The binder covers a patch of β-strands and flanking loops on a PD(D/E)XK endonuclease domain-containing protein from Halobacteria. Aromatic and charged side chains mingle on this surface, and the 92-residue minibinder meets it mainly with its third and fourth helices.

Target sequence: MTVANNRERGLDVEDRACVRWPLEPIAHAHEDRNGWYDLEFTADLKGELTGPIALEGDRVECKSCWNRHAEGNGRWWIRRDNHERLVESNGWYVLAVVDRDTEDVLRMSLTRAKTVDAIIDDSWWDCGDGGRCAREFHQIYWTTVFDDLRGPQ

Starting binder: MSEPVISESMIDPEWVASMSEANQERFREVVALLDRLEARREEMNDDELEQYEGSIALALALANDPGYTDEQVREQLIFLKDVLQDILEALQ

Computed backbone of the complex, before any changes:
């Protein structure tokens, strides 16, 4: 059985986030197709009993992962340069977990970039290649953020 | 021939040689997958490229830190193989 082509599936999380929260995709009318963030708030996000949670114009990066791989839970890959820009701008992540078998979104949260920054705790892996890849990465198991999928057992 | 994504100068060879034989084989498989994907770098979309580059970083971390247990190395190498094979399948 041929494994299904995954190339077009990552965009579904952005669409679902835009349905759940007042977000819209940013324009990528620039020379680099890879903008460093994905979405932007179109209005303030308010809690019922508190002031604004997020403000119009706040920047958002979407991350998704499978719920599981052959050995263990899926993980979000965080690229240091994009992450630091998001933190400096008081931005947000949409963090999503996708079922590998059904491709349903199992969980999706809006999380402050500085909360993710605390999880990373300056622990970065570097490609070491000087000229081939100069980026640094961290990975976060989705179970670090969403332990309630294990809770009501 | 093209230069390998992970060359001998980028790893701790004594540490890699001290891994279990199964993990040494897993590491070679991951390196081979990285080399195959590097030949097709321009075909990867943004998410695939991010995972590919992150996989290089993790492979180098594993190959340079004798603080990892053999079981930790096993878990991470199986994960990397899974991720890289998924990208290869997506490119076809």
């Amino acid at each position: 059985m041929t494994v299904a082509n995954n190339r077009e599936r990552g965009l579904d999380v952005e669409d679902r986030a835009c349905v759940r929260w007042p977000l819209e995709p940013i324009a990528h009318a620039h020379e680099d197709r890879n903008g460093w963030y994905d979405l932007e708030f179109t209005a303030d996000l308010k809690g019922e009993l508190t002031g604004p949670i997020a403000l119009e114009g706040d920047r958002v990066e979407c991350k998704s992962c499978w719920n599981r791989h052959a050995e263990g839970n899926g993980r979000w890959w965080i690229r240091r340069d994009n992450h630091e820009r998001l933190v400096e701008s008081n931005g947000w992540y949409v963090l999503a977990v996708v079922d590998r078998d059904t491709e349903d979104v199992l969980r999706m949260s809006l999380t402050r970039a500085k909360t993710v920054d605390a999880i990373i705790d300056d622990s970065w892996w570097d490609c070491g290649d000087g000229g081939r890849c100069a980026r640094e990465f961290h990975q976060i198991y989705w179970t670090t953020v969403f332990d309630d999928l294990r809770g009501p057992q | 021939m093209s230069e390998p994504v992970i060359s001998e100068s980028m790893i701790d060879p004594e540490w890699v040689a001290s891994m279990s034989e199964a993990n040494q084989e897993r590491f070679r498989e991951v390196v081979a997958l990285l080399d195959r994907l590097e030949a097709r770098r321009e075909e990867m979309n943004d998410d695939e490229l991010e995972q590919y580059e992150g996989s290089i970083a993790l492979a180098l971390a594993l190959a340079n830190d004798p603080g990892y247990t053999d079981e930790q190395v096993r878990e991470q190498l199986i994960f990397l193989k899974d991720v890289l094979q998924d990208i290869l399948e997506a490119l076809q």

All structures and effects described here come from computational prediction of the interface, not from measurement.

## Variant 1: D86P

Binder D86, in helix 4, forms a salt bridge with target R100. With proline in its place the modelled interface improves, and D86P is carried forward. The proline only grazes target A4, but binder E48 and L58 now rest against target R7 and W77, and binder Q76 hydrogen-bonds to target Y141. The benefit may come from this wider resettling.

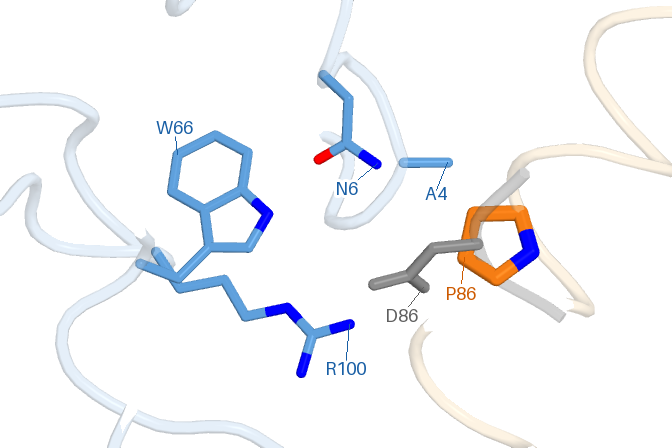
D86P near target A4, N6, W66 and R100, with the old side chain gray, the new one orange and target residues blue. These views use one predicted model apiece and draw its polar contacts as dashes; the description keeps to bonds found in a majority of the models.

## Variant 2: G54L

Binder G54, in helix 3, lightly brushes target W77 and F137. Leucine here reduces predicted binding and is not kept. It contacts target W77, R79 and F137, but binder Q51 loses target W77, and binder E53 loses its salt bridge to target R135. The added bulk probably displaces useful neighbours.

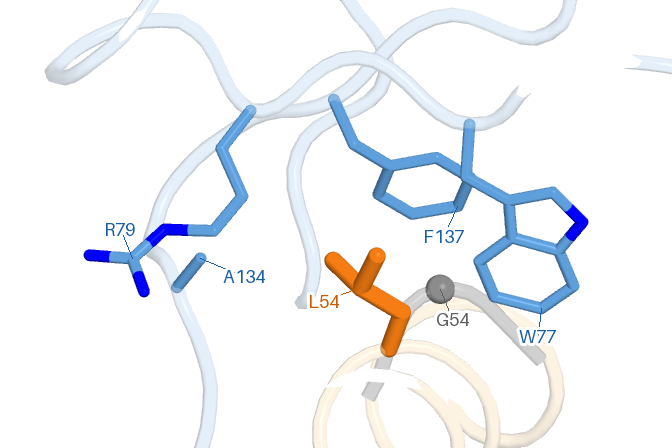
G54L with target W77, R79, A134 and F137.

## Variant 3: P86Y

Tyrosine replaces binder P86, which only skims target A4. Predicted binding is essentially unchanged, so proline stays. The ring lies against target W66, while binder E48 loses its salt bridge to target R7; gain and loss may cancel.

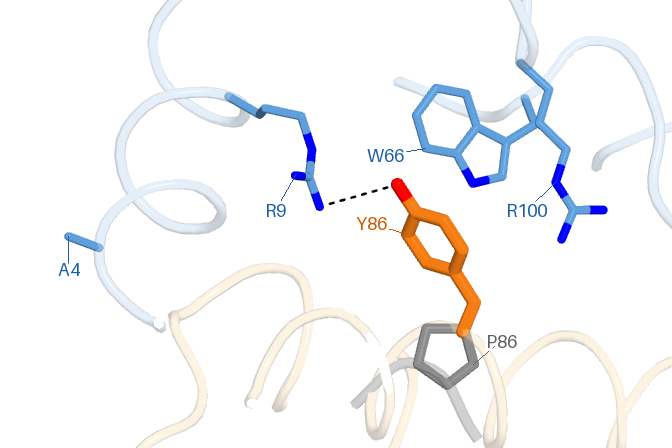
P86Y with target A4, R9, W66 and R100.

## Variant 4: E38N/E50Q/D82L

Three binder acids become neutral. E38 pairs with target R132 and E50 with target K63, while D82 hydrogen-bonds to target H69 and the A70 backbone and pairs with R100. The modelled interface deteriorates sharply, and the variant is dropped. No reliable bound arrangement emerges. Removing three salt bridges is a plausible cause, though their shares cannot be separated.

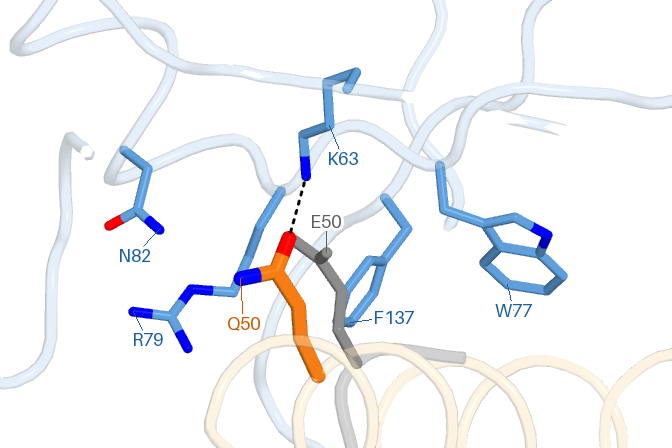
E50Q with target K63, W77, R79, N82 and F137.

## Variant 5: E3D/E38Q/V83L

Binder E3 makes a backbone hydrogen bond to target R132, binder E38 pairs with the same arginine, and binder V83 grazes target H69. In silico this variant performs on a par with the best design so far, which is retained. Both links to R132 lapse, while L83 reaches target W77 from helix 4. Either those links matter little or the new packing compensates.

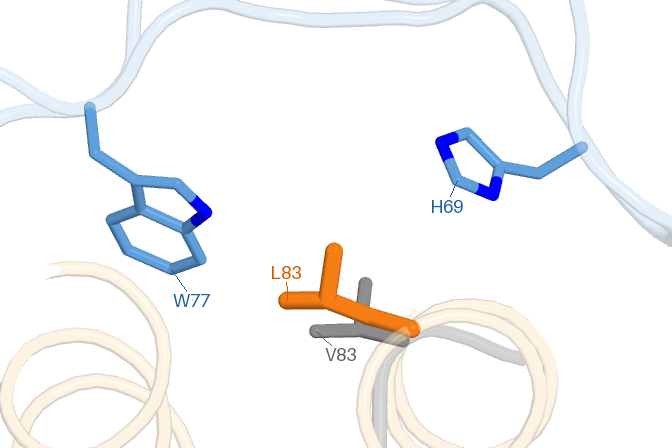
V83L with target H69 and W77.

## Variant 6: E50Q/E53I

In helix 3, binder E50 pairs with target K63, and binder E53 pairs with target R135 while lying against C133 and F137. The double substitution is expected to reduce affinity greatly and is discarded. The binder can no longer be placed with confidence. Charge pairing along this helix probably matters, but E50Q, shared with variant 4, is never tested alone.

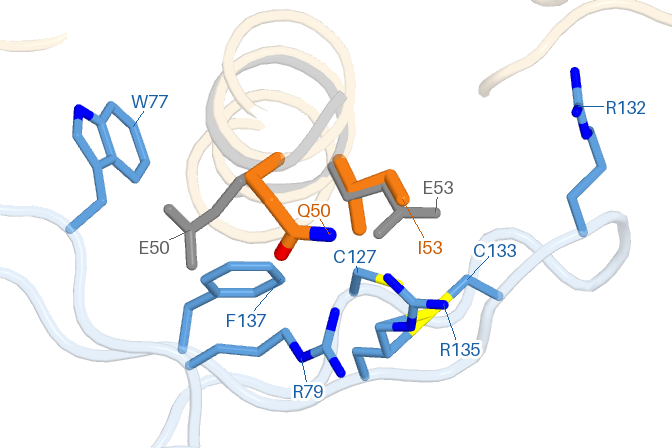
E50Q/E53I with target residues including R79, C133, R135 and F137.

## Variant 7: E43W/Y68F

Binder E43, in helix 2, has marginal contact with target R7, as does binder loop residue Y68 with target W125. The variant outperforms the best design so far in silico, and both substitutions are carried forward. W43 still only grazes R7, and F68 has no consistent partner. Binder Q76 gains a hydrogen bond to target Q139, but that bond also appears in variant 2, so the contacts do not clearly explain the gain.

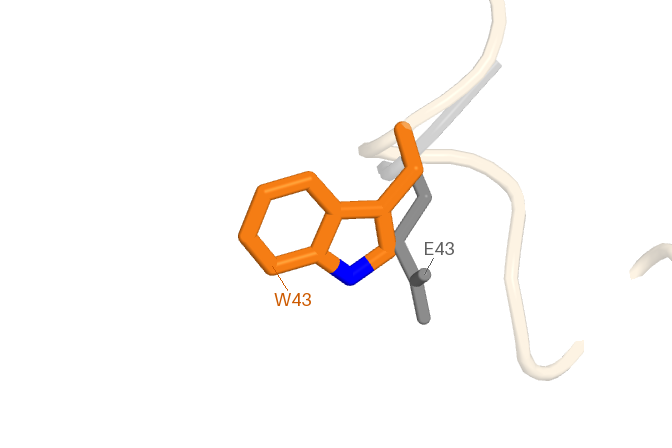
E43W, with no target residue near enough to be drawn.

## Variant 8: L58K/A90I

Binder L58, in helix 3, nestles against target W77 and W125; binder A90, in helix 4, brushes target V3 and R7. The modelled interaction gets much weaker, and neither substitution is kept. K58 retains W125 but loses W77, I90 meets target N5, and the bond from binder Q76 to target Q139 disappears. A charge in place of leucine between two tryptophans is the likelier cause, although A90I may contribute.

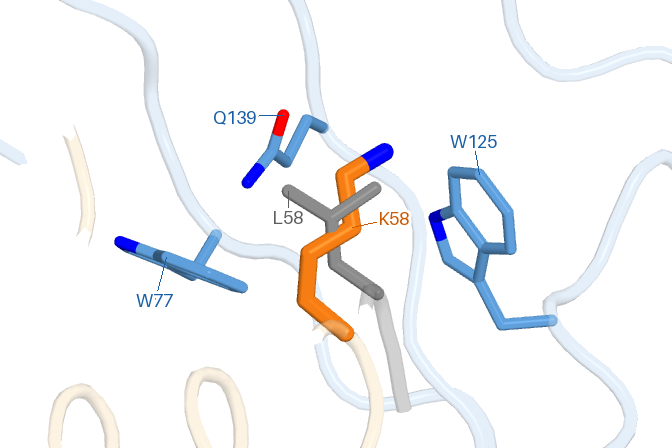
L58K with target W77, W125 and Q139.

## Variant 9: W15R/L60N/P86G

Binder W15, in helix 1, has no steady target partner. Binder L60, in helix 3, rests on target C127, and binder P86 skims target V3 and N6. Predicted binding is improved, and all three substitutions are carried forward. N60 keeps the C127 contact and hydrogen-bonds to both the backbone and the side chain of target D126, while R15 and G86 make little or no contact. An amide plausibly suits this polar loop better than leucine does, but its effect is not isolated.

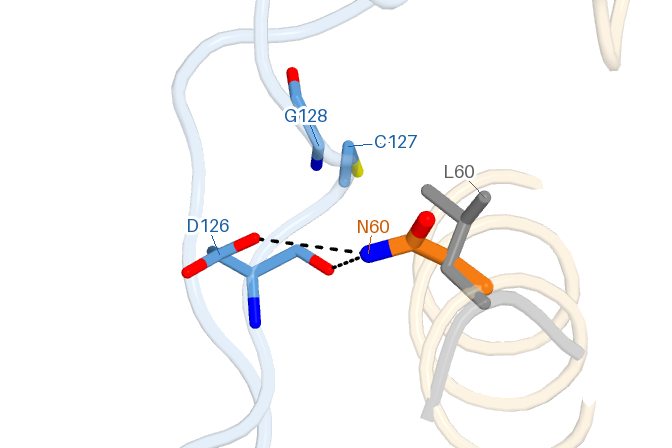
L60N with target D126, C127 and G128.

## Variant 10: A57F/D82H

Binder A57, in helix 3, fits against target W125, D126, C127 and F137, and binder D82 engages target H69 and R100. This variant underperforms severely in silico and is set aside. Its placement is too uncertain to assign contacts. Phenylalanine may overfill a space suited to a methyl group, and histidine lacks the negative charge to pair with R100; either could be responsible.

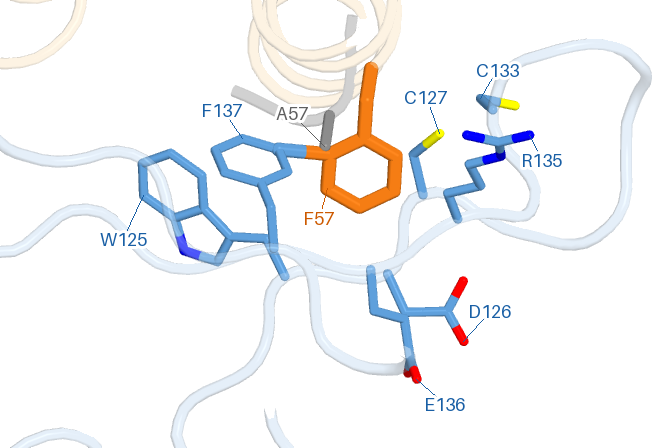
A57F with target residues including W125, D126, C127 and F137.

## Variant 11: E38P/Q51M

Binder E38, in helix 2, forms a salt bridge with target R132, and binder Q51, in helix 3, leans on target W77. The modelled interface deteriorates, so the pair is dropped. P38 has no stable contact, binder E3 also loses R132, and M51 trades W77 for target N6. Binder R41 now lies near the like-charged target R135. Lost contacts, repulsion and helix distortion by proline could each play a part.

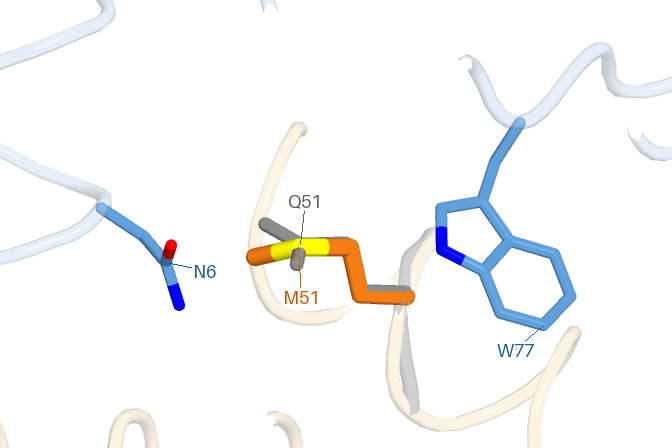
Q51M with target N6 and W77.

## Variant 12: S2G

Binder S2, in the N-terminal loop, makes no lasting contact with the target. Glycine leaves predicted binding about the same and is not adopted. It finds no partner either, as might be expected at a loose chain end.

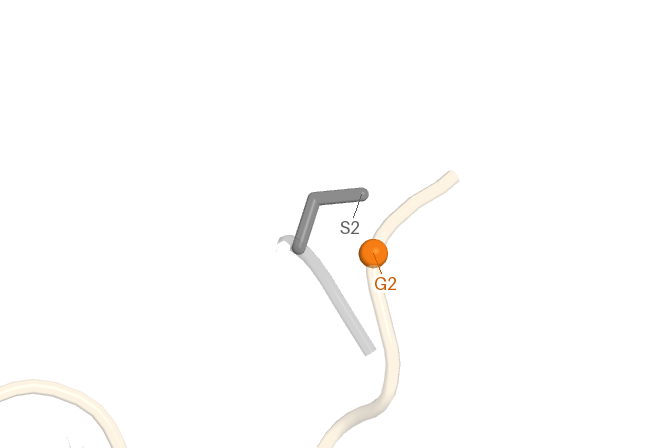
S2G, with no target residue close enough to show.

## Variant 13: F68Y/F79L

Binder F68, which at most grazes target W125, reverts to tyrosine, and leucine replaces binder F79, which lies against target H69, R75 and W77 from helix 4. Predicted binding is greatly reduced, and both phenylalanines stay. Y68 remains marginal. L79 keeps H69 and R75 but loses W77, as does binder L58. Losing the ring at 79 probably loosens this cluster, although the reversion also undoes part of variant 7 and may share the cost.

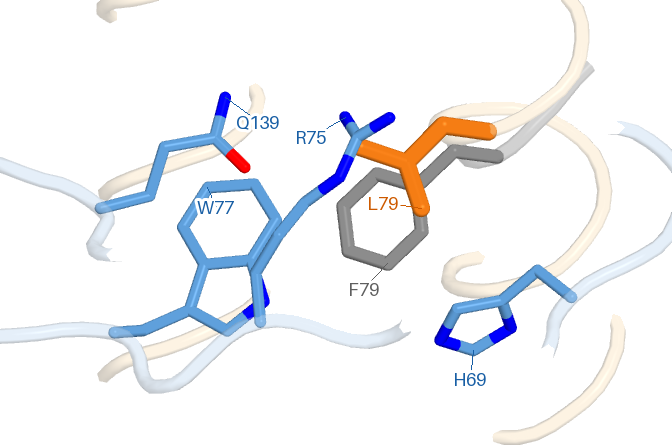
F79L with target H69, R75, W77 and Q139.

## Variant 14: W43E

Binder W43, in glancing contact with target R7, returns to glutamate. The modelled interaction is about as strong as before, and tryptophan is retained. E43 touches R7 just as lightly. The reversion suggests that the gain in variant 7 owes more to Y68F, perhaps through an effect within the binder.

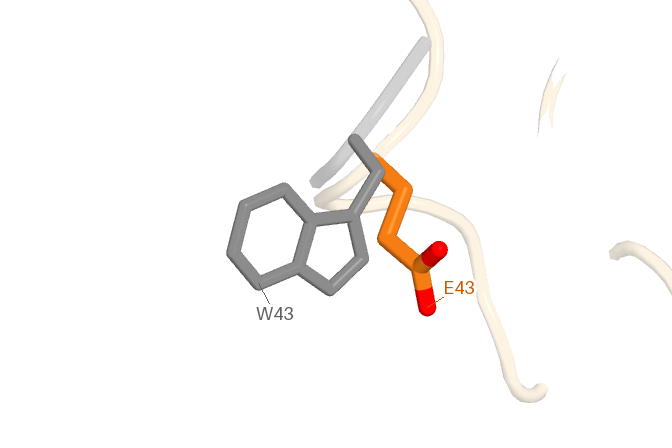
W43E, with no target residue within drawing range.

## Variant 15: R74V

Binder R74, in helix 4, lies against target E71 and forms a salt bridge with it. Valine is expected to leave affinity roughly unchanged and is not taken up. It makes no steady contact, so the original ion pair seems to add little, as is common when water competes for both charges.

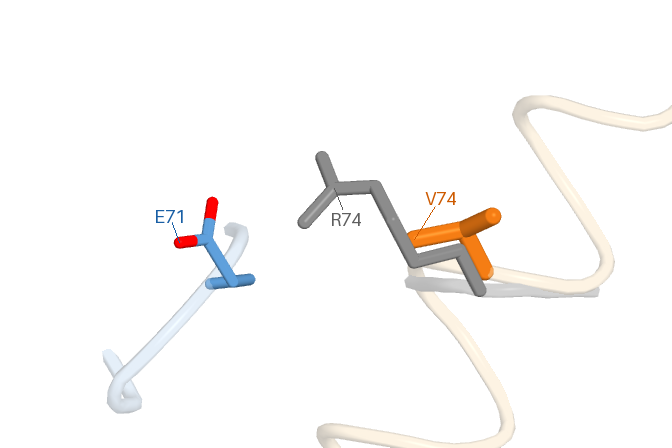
R74V with target E71.

## Variant 16: F79P

Proline replaces binder F79, whose ring contacts target H69, R75 and W77. The modelled interaction becomes far weaker, and the substitution is rejected. No dependable complex is predicted. Proline removes the aromatic surface and may also break helix 4, so the loss cannot be assigned to packing alone.

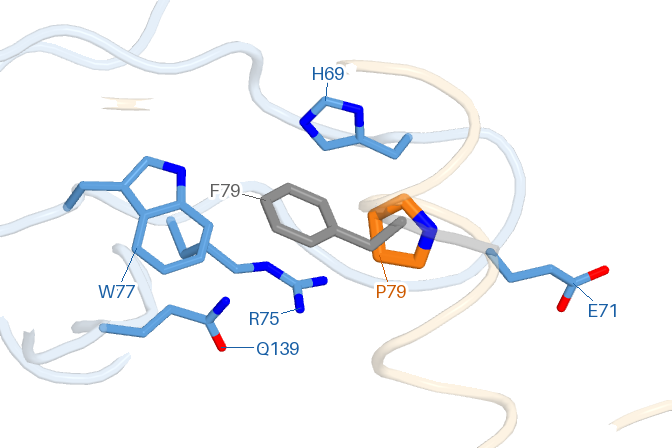
F79P laid onto the earlier design's pose, with target H69, E71, R75, W77 and Q139.

## The final design

The best design overall is variant 9, which differs from the start by W15R/E43W/L60N/Y68F/D86G. It far outperforms the starting binder in silico, and its interface is predicted with confidence.

Final binder: MSEPVISESMIDPERVASMSEANQERFREVVALLDRLEARREWMNDDELEQYEGSIALANALANDPGFTDEQVREQLIFLKDVLQGILEALQ

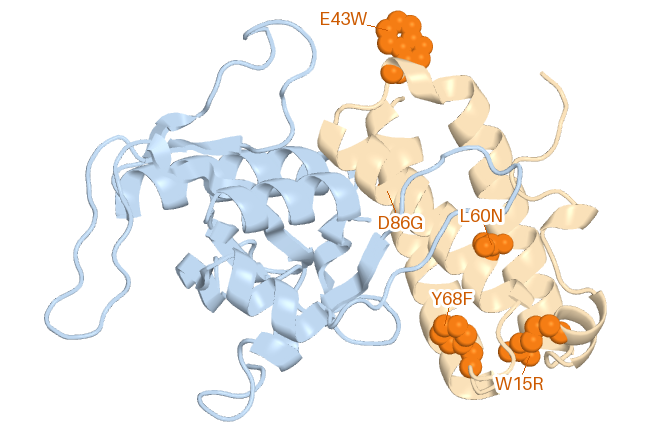
The whole final complex, with the target pale blue, the binder pale orange and side chains that differ from the start as orange spheres.

The predictions favor a hydrophobic centre over target W77 and W125, supplied by an aliphatic side chain at binder position 58 and an aromatic ring at 79. Beside it, helix 3 approaches the target closely and appears to need small residues: glycine at 54 and probably alanine at 57.

Around this centre they favor complementary polar groups. Binder E50, E53 and D82 pair with target K63, R135 and R100, while the amides of binder N60 and Q76 hydrogen-bond to target D126 and to R75, Q139 and Y141, respectively. Support for these comes from combined substitutions or, for Q76, from contacts alone. Phenylalanine seems preferable at binder position 68, and position 86 fares better without its aspartate, whereas positions 2, 43 and 74 tolerate the changes tried.

The predictions argue against bulk at binder position 54, proline at 79 and removing several of the paired acids together. With less certainty, they also argue against a large residue at 57, a charge at 58 and a smaller side chain at 79.